The target is a crAss001_48 related protein from Vibrio.

Target sequence: MRNEPDYLIRMEQEQEELQEKIQKLEAFAYHNSKFLTLPLVEQLHLSMQLGHMRAYASVLHARIIDKRIKLGGGCSKFDNDE

Starting antibody Fv, numbered sequentially along each chain: VH: EVQLVESGGGLVQPGGSLRLSCAASGFTFDFDGIHWVRQAPGKGLEWVAVIIVWLDITAYADSVKGRFTISADTSKNTAYLQMNSLRAEDTAVYYCAREDIYDPDYSGYWGQGTLVTVSS VL: DIQMTQSPSSLSASVGDRVTITCRASQDIGILLAWYQQKPGKAPKLLIYSADKLESGVPSRFSGSGSGTDFTLTISSLQPEDFATYYCQQDYSLRDTFGQGTKVEIK

Predicted structure:
């Protein structure tokens, strides 16, 4: 079992939790008719919230990748020279 | 496994107040919908209220709006129905029920119910 | 609110009979209709969801059909354990209203 720094473990946990919330809000907003029965302003606010959550998840993902590169030297998969 | 247990029912006078509890286990409490449904003696099922904690969404039947308040305590994994200004027609067995609002093709978990009697 | 109207309010039938119960919604709800069975002193039990999908563990003699505003629950061959009250519920709106119920009694 490899140890990652605590801060990276917490960032990865945050990303996983955020992705779950994104998936749930997407399912509700896009695939549940109950969303359309909310007041229009609530529909708008939840859609905007979803957009901001996706943007946050995108940035958090990029930061996690950057932290991993710094720790592990960014190991790459070696391809055959063909 | 999903489990729902209602409590807090009893006898109360007209105009009185009562708080029902719905203790939940086996699911992510703050993501799902928790509904209250009631059934007056010898009558049909009547939807009463719903809460979805993380989205801060609540809704109420017109018959209880302004008198009943649904709430939740996520640290206790429990939903509540605060019933004020009770009337004789509020006499019923009150059930709580879980809805997976993220899968509209799935529902079905109910508690056993708690009896509320509003009588002089 | 979406009003759900069941028909009939009650019926009498014998073991082995085919039983049909209808439910009409006050607006188009697509296929977002559930059927419940309730026996005295018990919580309601889900039978059918999404108009025609059988809940796990429910006998195949139960079937549902319909879309839009008109829905039907059918019991192909009534059994002694099927004498109960049946409810439809719309699952279209946040305010999940029920039909008034249909009591199925032994003849």
């Amino acid at each position: 079992m490899r140890n990652e720094p605590d801060y990276l473990i917490r960032m990865e946990q945050e990303q996983e939790e955020l992705q779950e919330k994104i998936q749930k809000l997407e399912a509700f907003a896009y695939h549940n008719s109950k969303f359309l029965t909310l007041p229009l302003v609530e529909q708008l606010h939840l859609s905007m919230q979803l957009g901001h959550m996706r943007a946050y998840a995108s940035v958090l993902h990029a930061r996690i990748i950057d932290k991993r590169i710094k720790l592990g030297g960014g190991c790459s998969k070696f391809d055959n020279d063909e | 496994e999903v489990q729902l247990v209602e409590s807090g029912g009893g006898l109360v006078q007209p105009g009185g107040s009562l708080r029902l509890s719905c203790a939940a286990s086996g699911f992510t409490f703050d993501f799902d919908g928790i509904h209250w449904v009631r059934q007056a003696p010898g009558k049909g099922l009547e939807w009463v209220a719903v809460i979805i904690v993380w989205l801060d969404i609540t809704a109420y039947a017109d018959s209880v709006k302004g008198r009943f308040t649904i709430s939740a305590d996520t640290s206790k994994n429990t939903a509540y129905l605060q019933m004020n200004s009770l009337r004789a027609e509020d006499t019923a067995v009150y059930y709580c029920a879980r809805e997976d609002i993220y899968d509209p093709d799935y529902s079905g978990y109910w508690g056993q119910g708690t009896l509320v009697t509003v009588s002089s | 609110d979406i009003q759900m109207t069941q028909s009939p309010s009650s019926l009498s039938a014998s073991v082995g009979d085919r039983v049909t119960i209808t439910c009409r919604a006050s607006q188009d709800i697509g296929i977002l209709l559930a059927w419940y069975q309730q026996k005295p002193g018990k919580a309601p039990k889900l039978l059918i969801y999404s108009a025609d999908k059988l809940e796990s563990g429910v006998p195949s003699r139960f079937s549902g059909s319909g879309s839009g505003t008109d829905f039907t629950l059918t019991i192909s061959s009534l059994q002694p354990e099927d004498f109960a009250t049946y409810y439809c519920q719309q699952d279209y709106s946040l305010r999940d209203t029920f039909g008034q119920g249909t009591k199925v009694e032994i003849k």

All structures and binding outcomes described here are computed, and none has been measured.

## Mutant 1

Heavy F31V + Y102H makes predicted binding much weaker. In the starting design, which is the first template, heavy F31 in CDR-H1 rests against target K21 and K24, while heavy Y102 in CDR-H3 touches target K24 and F28. Aromatic rings suit such a patch because they can cover a lysine's hydrocarbon stem. Both replacements are smaller and may cover too little, but the mutant has no reliable modelled pose to inspect. The template stays.

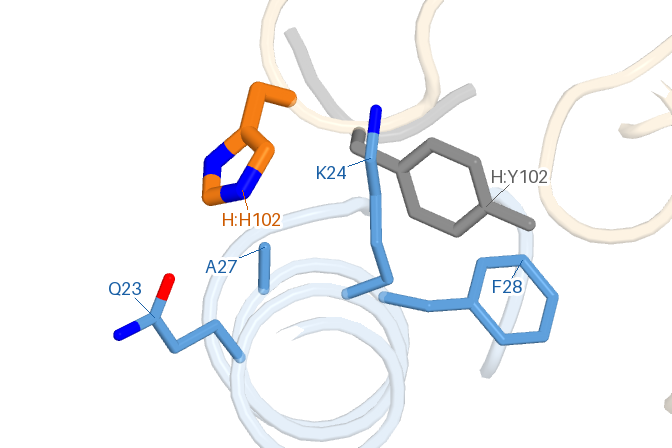
Heavy Y102H is shown near target K24, A27 and F28, with the old side chain gray, the new one orange and target residues blue. These views use one predicted model apiece and draw its polar contacts as dashes; the text goes by what most predictions agree on, which may be fewer bonds.

## Mutant 2

With heavy F29L + V53A and light L32A, predicted binding is stronger. Neither heavy position, in CDR-H1 and CDR-H2 respectively, contacts the target consistently before or after. Light L32 in CDR-L1 only grazes target S33, and alanine gives up that touch. The contacts do not explain the gain, though smaller side chains might let the loops settle more comfortably. This mutant becomes the template.

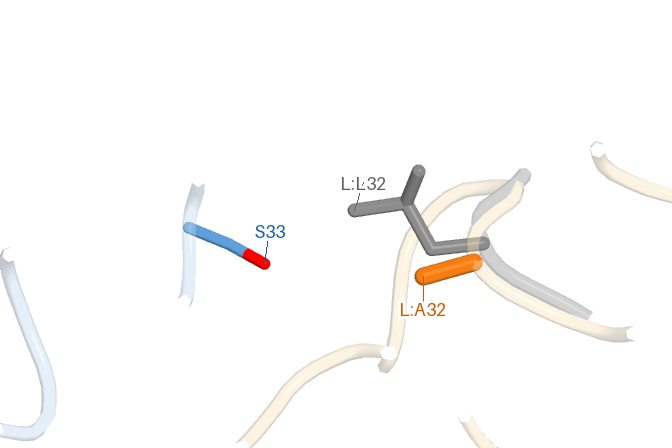
Light L32A is shown beside target S33.

## Mutant 3

Heavy F31I + I52L gives much weaker predicted binding. Heavy I31 still meets target K21 and K24 and adds E20, while heavy L52 loses a faint touch on target F28. Elsewhere, heavy D32 gains a salt bridge to target K24, and heavy W54 reaches target M53.

Against these gains, heavy I57 leaves target F28, light L94 leaves target L38, and light S93 loses its backbone hydrogen bond to target K34. Changes this widespread suggest that the whole antibody sits differently. Neither edit is kept.

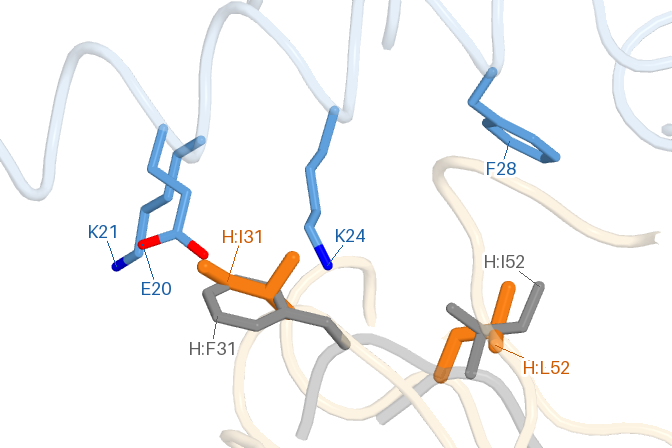
Heavy F31I + I52L is shown with target E20, K21, K24 and F28.

## Mutant 4

Predicted binding is much weaker for heavy E99K and light D91N + S93N. In the template, heavy E99 in CDR-H3 and light D91 in CDR-L3 both form salt bridges with target K34. Light S93 makes a backbone hydrogen bond to that lysine and touches target T37. The edits reverse one negative charge and remove another, which probably makes the pocket inhospitable to a lysine. No dependable pose emerges to check this, and the template is unchanged.

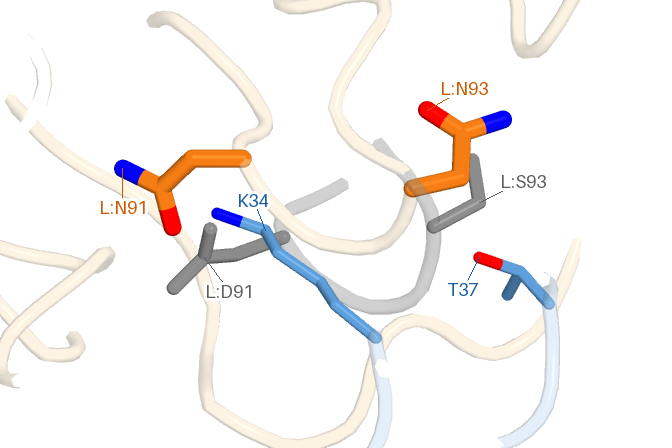
Light S93N + D91N is shown near target K34 and T37.

## Mutant 5

Heavy F31Y and light D96H together weaken predicted binding. Tyrosine keeps the ring's contacts with target K21 and K24. In CDR-L3, however, histidine barely reaches target K34, where light D96 made a salt bridge.

Light D91 also trades its salt bridge to that lysine for a backbone hydrogen bond, light Y92 loses its backbone bond there, and heavy I57 leaves target F28. The disturbed lysine pocket is the likelier cause, although the edits are not tested separately. Both are dropped.

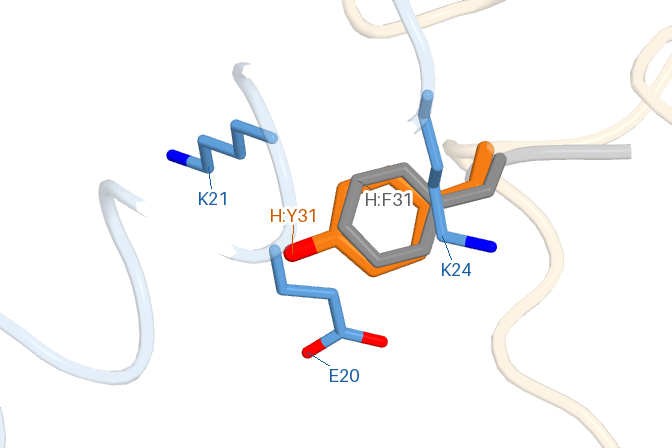
Heavy F31Y is shown with target E20, K21 and K24.

## Mutant 6

Heavy Y106V and light D91T strengthen predicted binding. Heavy position 106 in CDR-H3 has no lasting target contact with either residue. Light T91 replaces the aspartate's salt bridge to target K34 with a backbone hydrogen bond.

The lysine therefore does not appear to need three acidic partners. With heavy E99 and light D96 still present, a neutral threonine may ease the crowding of negative charge, though the heavy edit could also contribute. Both edits enter the template.

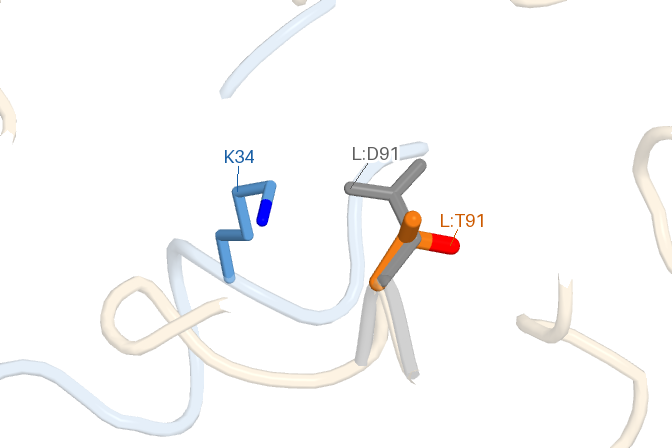
Light D91T is shown next to target K34.

## Mutant 7

For light A32G + L94G, predicted binding is much weaker. In the template, light A32 just brushes target S33, and light L94 in CDR-L3 lies against target K34 and L38. Glycine removes both side chains and makes a backbone more flexible. Lost hydrophobic contact and looser loops are both plausible causes, but the mutant's pose is too uncertain to say. The template stands.

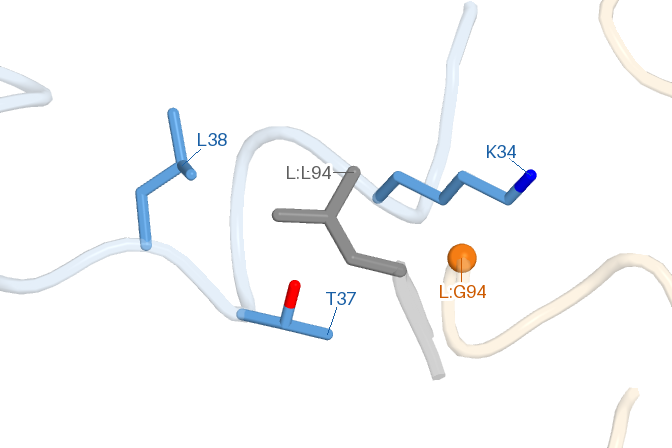
Light L94G is shown near target K34, T37 and L38.

## Mutant 8

Combining heavy F31T with light S93R leaves predicted binding much weaker. Heavy T31 still touches target K21 and K24, but offers less nonpolar surface than a ring. Light R93 keeps contact with target T37, yet the backbone hydrogen bonds from light positions 91 and 93 to target K34 both disappear. A long, positive arginine may be a poor neighbour for that lysine. Neither edit is carried forward.

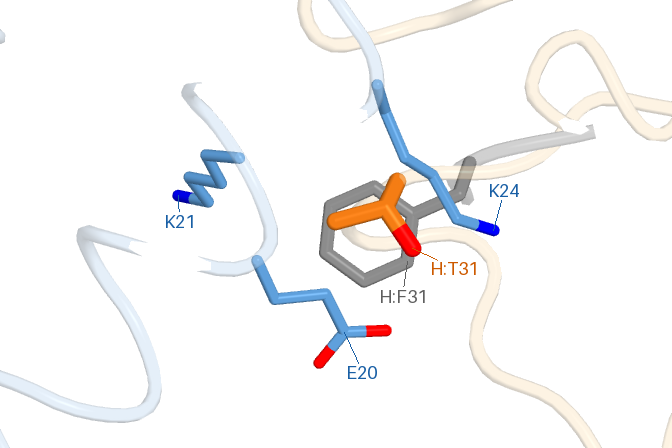
Heavy F31T is shown with target E20, K21 and K24.

## Mutant 9

Heavy F31L + Y102E results in weaker predicted binding. Heavy L31 touches target E20 as well as K21 and K24. Heavy E102 forms a salt bridge with target K24 and meets A27, but gives up the tyrosine's contact with F28. Heavy D32 also pairs with target K24, while heavy I52 and W54 reach target F28 and M53, respectively.

Meanwhile, light T91 and S93 lose their backbone bonds to target K34, and light S93 leaves target T37. Exposed salt bridges compete with water, and these apparently cannot repay the losses. The template remains.

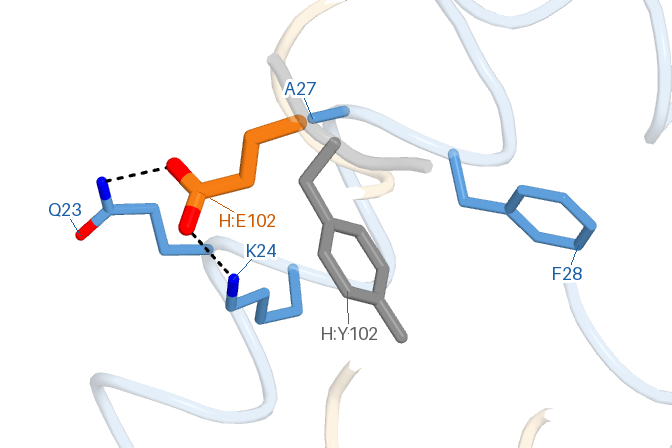
Heavy Y102E is shown near target K24, A27 and F28.

## Mutant 10

Predicted binding becomes much weaker with heavy F31Y + L55E + Y102W. In the template, heavy L55 in CDR-H2 sits against target L25 and F28, a greasy surface where burying a glutamate should be costly. The larger rings at heavy 31 and 102 might also crowd the area around target K24. With no trustworthy pose, these remain guesses, and all three edits are discarded.

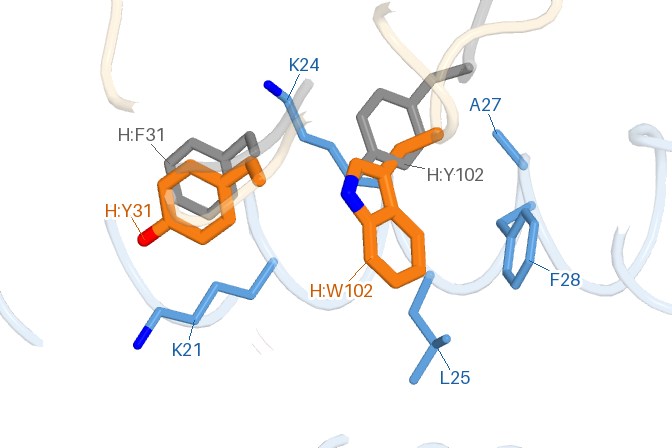
Heavy Y102W + F31Y is shown with target K21, K24, L25, A27 and F28.

## Mutant 11

Heavy G33A and light L94I yield stronger predicted binding. Heavy position 33 in CDR-H1 makes no consistent target contact either way. Light I94 stays against target K34 and exchanges the leucine's contact with target L38 for a backbone hydrogen bond to T37. Heavy I57 loses contact with target F28.

Alanine is less flexible than glycine, and isoleucine branches close to the backbone, so either edit might steady its loop. The pair is adopted as the new template.

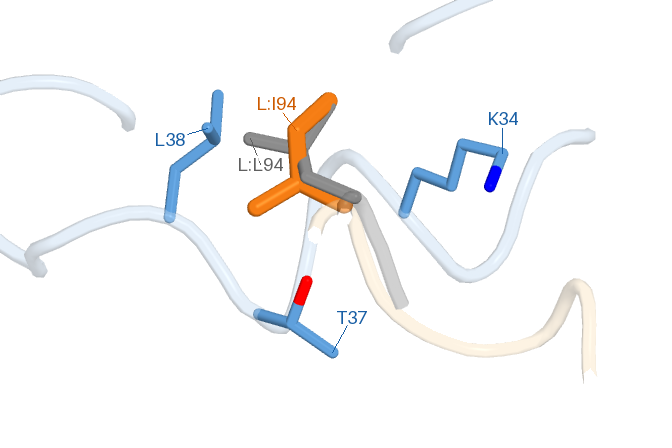
Light L94I is shown with target K34, T37 and L38.

## Mutant 12

With heavy T58I + I101V and light G30S, predicted binding is essentially unchanged. Heavy 58 in CDR-H2 and light 30 in CDR-L1 form no persistent target contacts before or after. In CDR-H3, heavy V101 preserves the isoleucine's packing on target F28 and its backbone hydrogen bond to N32, and adds contact with K34. Heavy I52 and I57 also reach target F28.

Valine seems adequate here, but the extra contacts bring no net gain. The template is retained.

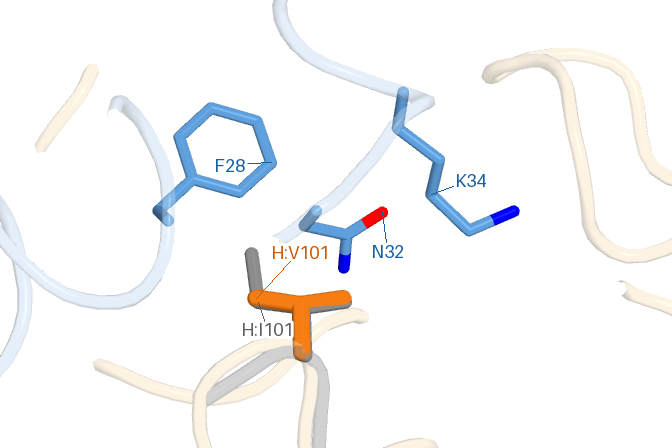
Heavy I101V is shown with target F28, N32 and K34.

## Mutant 13

Light S93T + I94V + D96S produces much weaker predicted binding. Light T93 still touches target T37 but loses the backbone hydrogen bond to K34. Light V94 still touches target K34 but loses the bond to T37. Light S96 cannot replace the aspartate's salt bridge to target K34.

Each edit looks modest, yet together they remove three polar links from one loop, which probably accounts for the decline. None is kept.

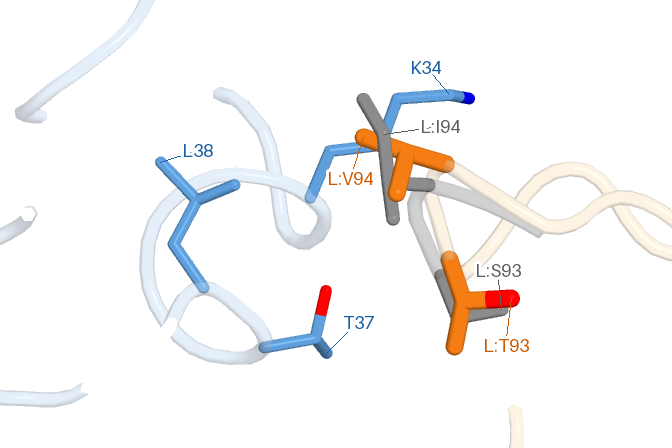
Light I94V + S93T is shown near target K34, T37 and L38.

## Mutant 14

Under heavy Y102F and light Y92M, predicted binding is much weaker. Heavy F102 keeps target K24 and F28 and adds A27, while heavy I57 regains target F28. In CDR-L3, light M92 preserves the backbone hydrogen bonds to target S33 and K34 and the packing on S33. It loses the tyrosine's contact with target T37, and light I94 loses its bond to that threonine too.

The ring at light 92 may help seat the loop against target T37, although the missing hydroxyl at heavy 102 could also matter. The template stays.

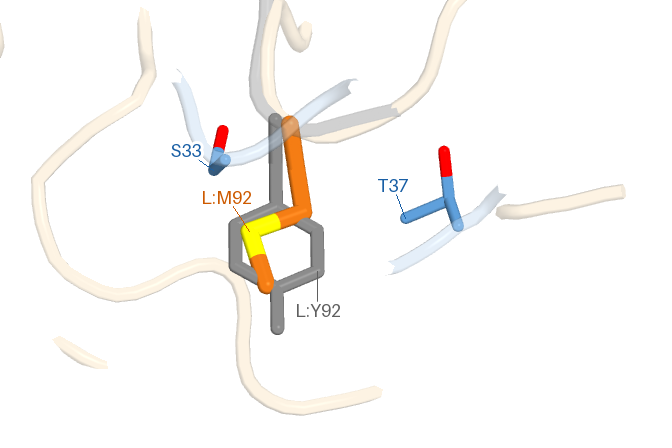
Light Y92M is shown beside target S33 and T37.

## Mutant 15

Heavy W54G with light D96Q makes predicted binding much weaker. The tryptophan in CDR-H2 covers target K21 and L25, whereas glycine covers neither, and neighbouring heavy L55 also leaves target L25. Neutral light Q96 only skims target K34 in place of the salt bridge, and light S93 loses its backbone bond there.

Heavy I57 and light I94 pick up target F28 and L38, respectively, but this seems small compensation for damage at both ends of the interface. The edits are dropped.

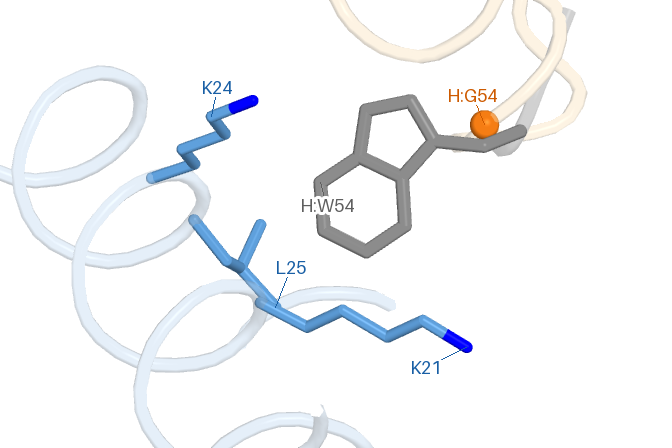
Heavy W54G is shown with target K21, K24 and L25.

## What the target wants

The best design overall is mutant 11, with much stronger predicted binding than the start and a confidently modelled interface. It carries heavy F29L + G33A + V53A + Y106V and light L32A + D91T + L94I.

Final sequence: VH: EVQLVESGGGLVQPGGSLRLSCAASGFTLDFDAIHWVRQAPGKGLEWVAVIIAWLDITAYADSVKGRFTISADTSKNTAYLQMNSLRAEDTAVYYCAREDIYDPDVSGYWGQGTLVTVSS VL: DIQMTQSPSSLSASVGDRVTITCRASQDIGIALAWYQQKPGKAPKLLIYSADKLESGVPSRFSGSGSGTDFTLTISSLQPEDFATYYCQQTYSIRDTFGQGTKVEIK

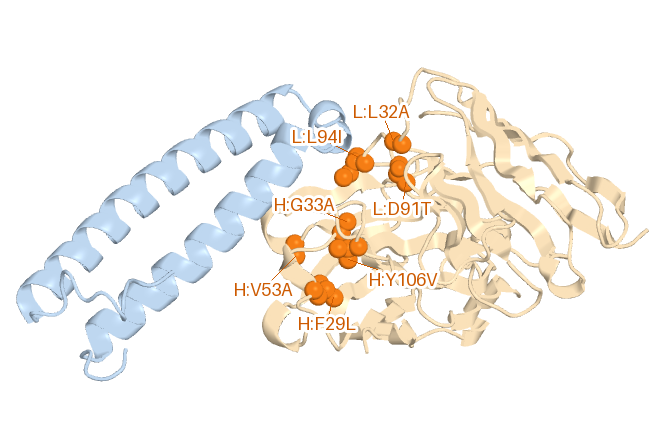
The final complex is shown with the target pale blue, the binder pale orange and the side chains that differ from the start as orange spheres.

Because every mutant combines edits, individual preferences are inferences. Along the target helix carrying K21, K24, L25 and F28, the predictions favor broad nonpolar cover: aromatic heavy F31, W54 and Y102, with aliphatic heavy L55 and I101. Valine appears tolerable at heavy 101, and heavy I57 extends the cover to target L38.

Around target K34, they favor two acids, heavy E99 and light D96, with neutral threonine at light 91. Light Y92, S93 and I94 supply a ring, a small polar residue and a branched hydrophobe, in a loop that makes backbone hydrogen bonds to target S33, K34 and T37. Smaller side chains at heavy 29, 53 and 106 and light 32, and alanine at heavy 33, also accompany predicted gains despite little direct contact.

The predictions argue against shrinking the aromatic residues, placing acids on the nonpolar patch, replacing light D96, adding positive charge near target K34, or putting glycine at contact positions. They favor preserving the hold on target K34 and T37 over collecting extra contacts elsewhere.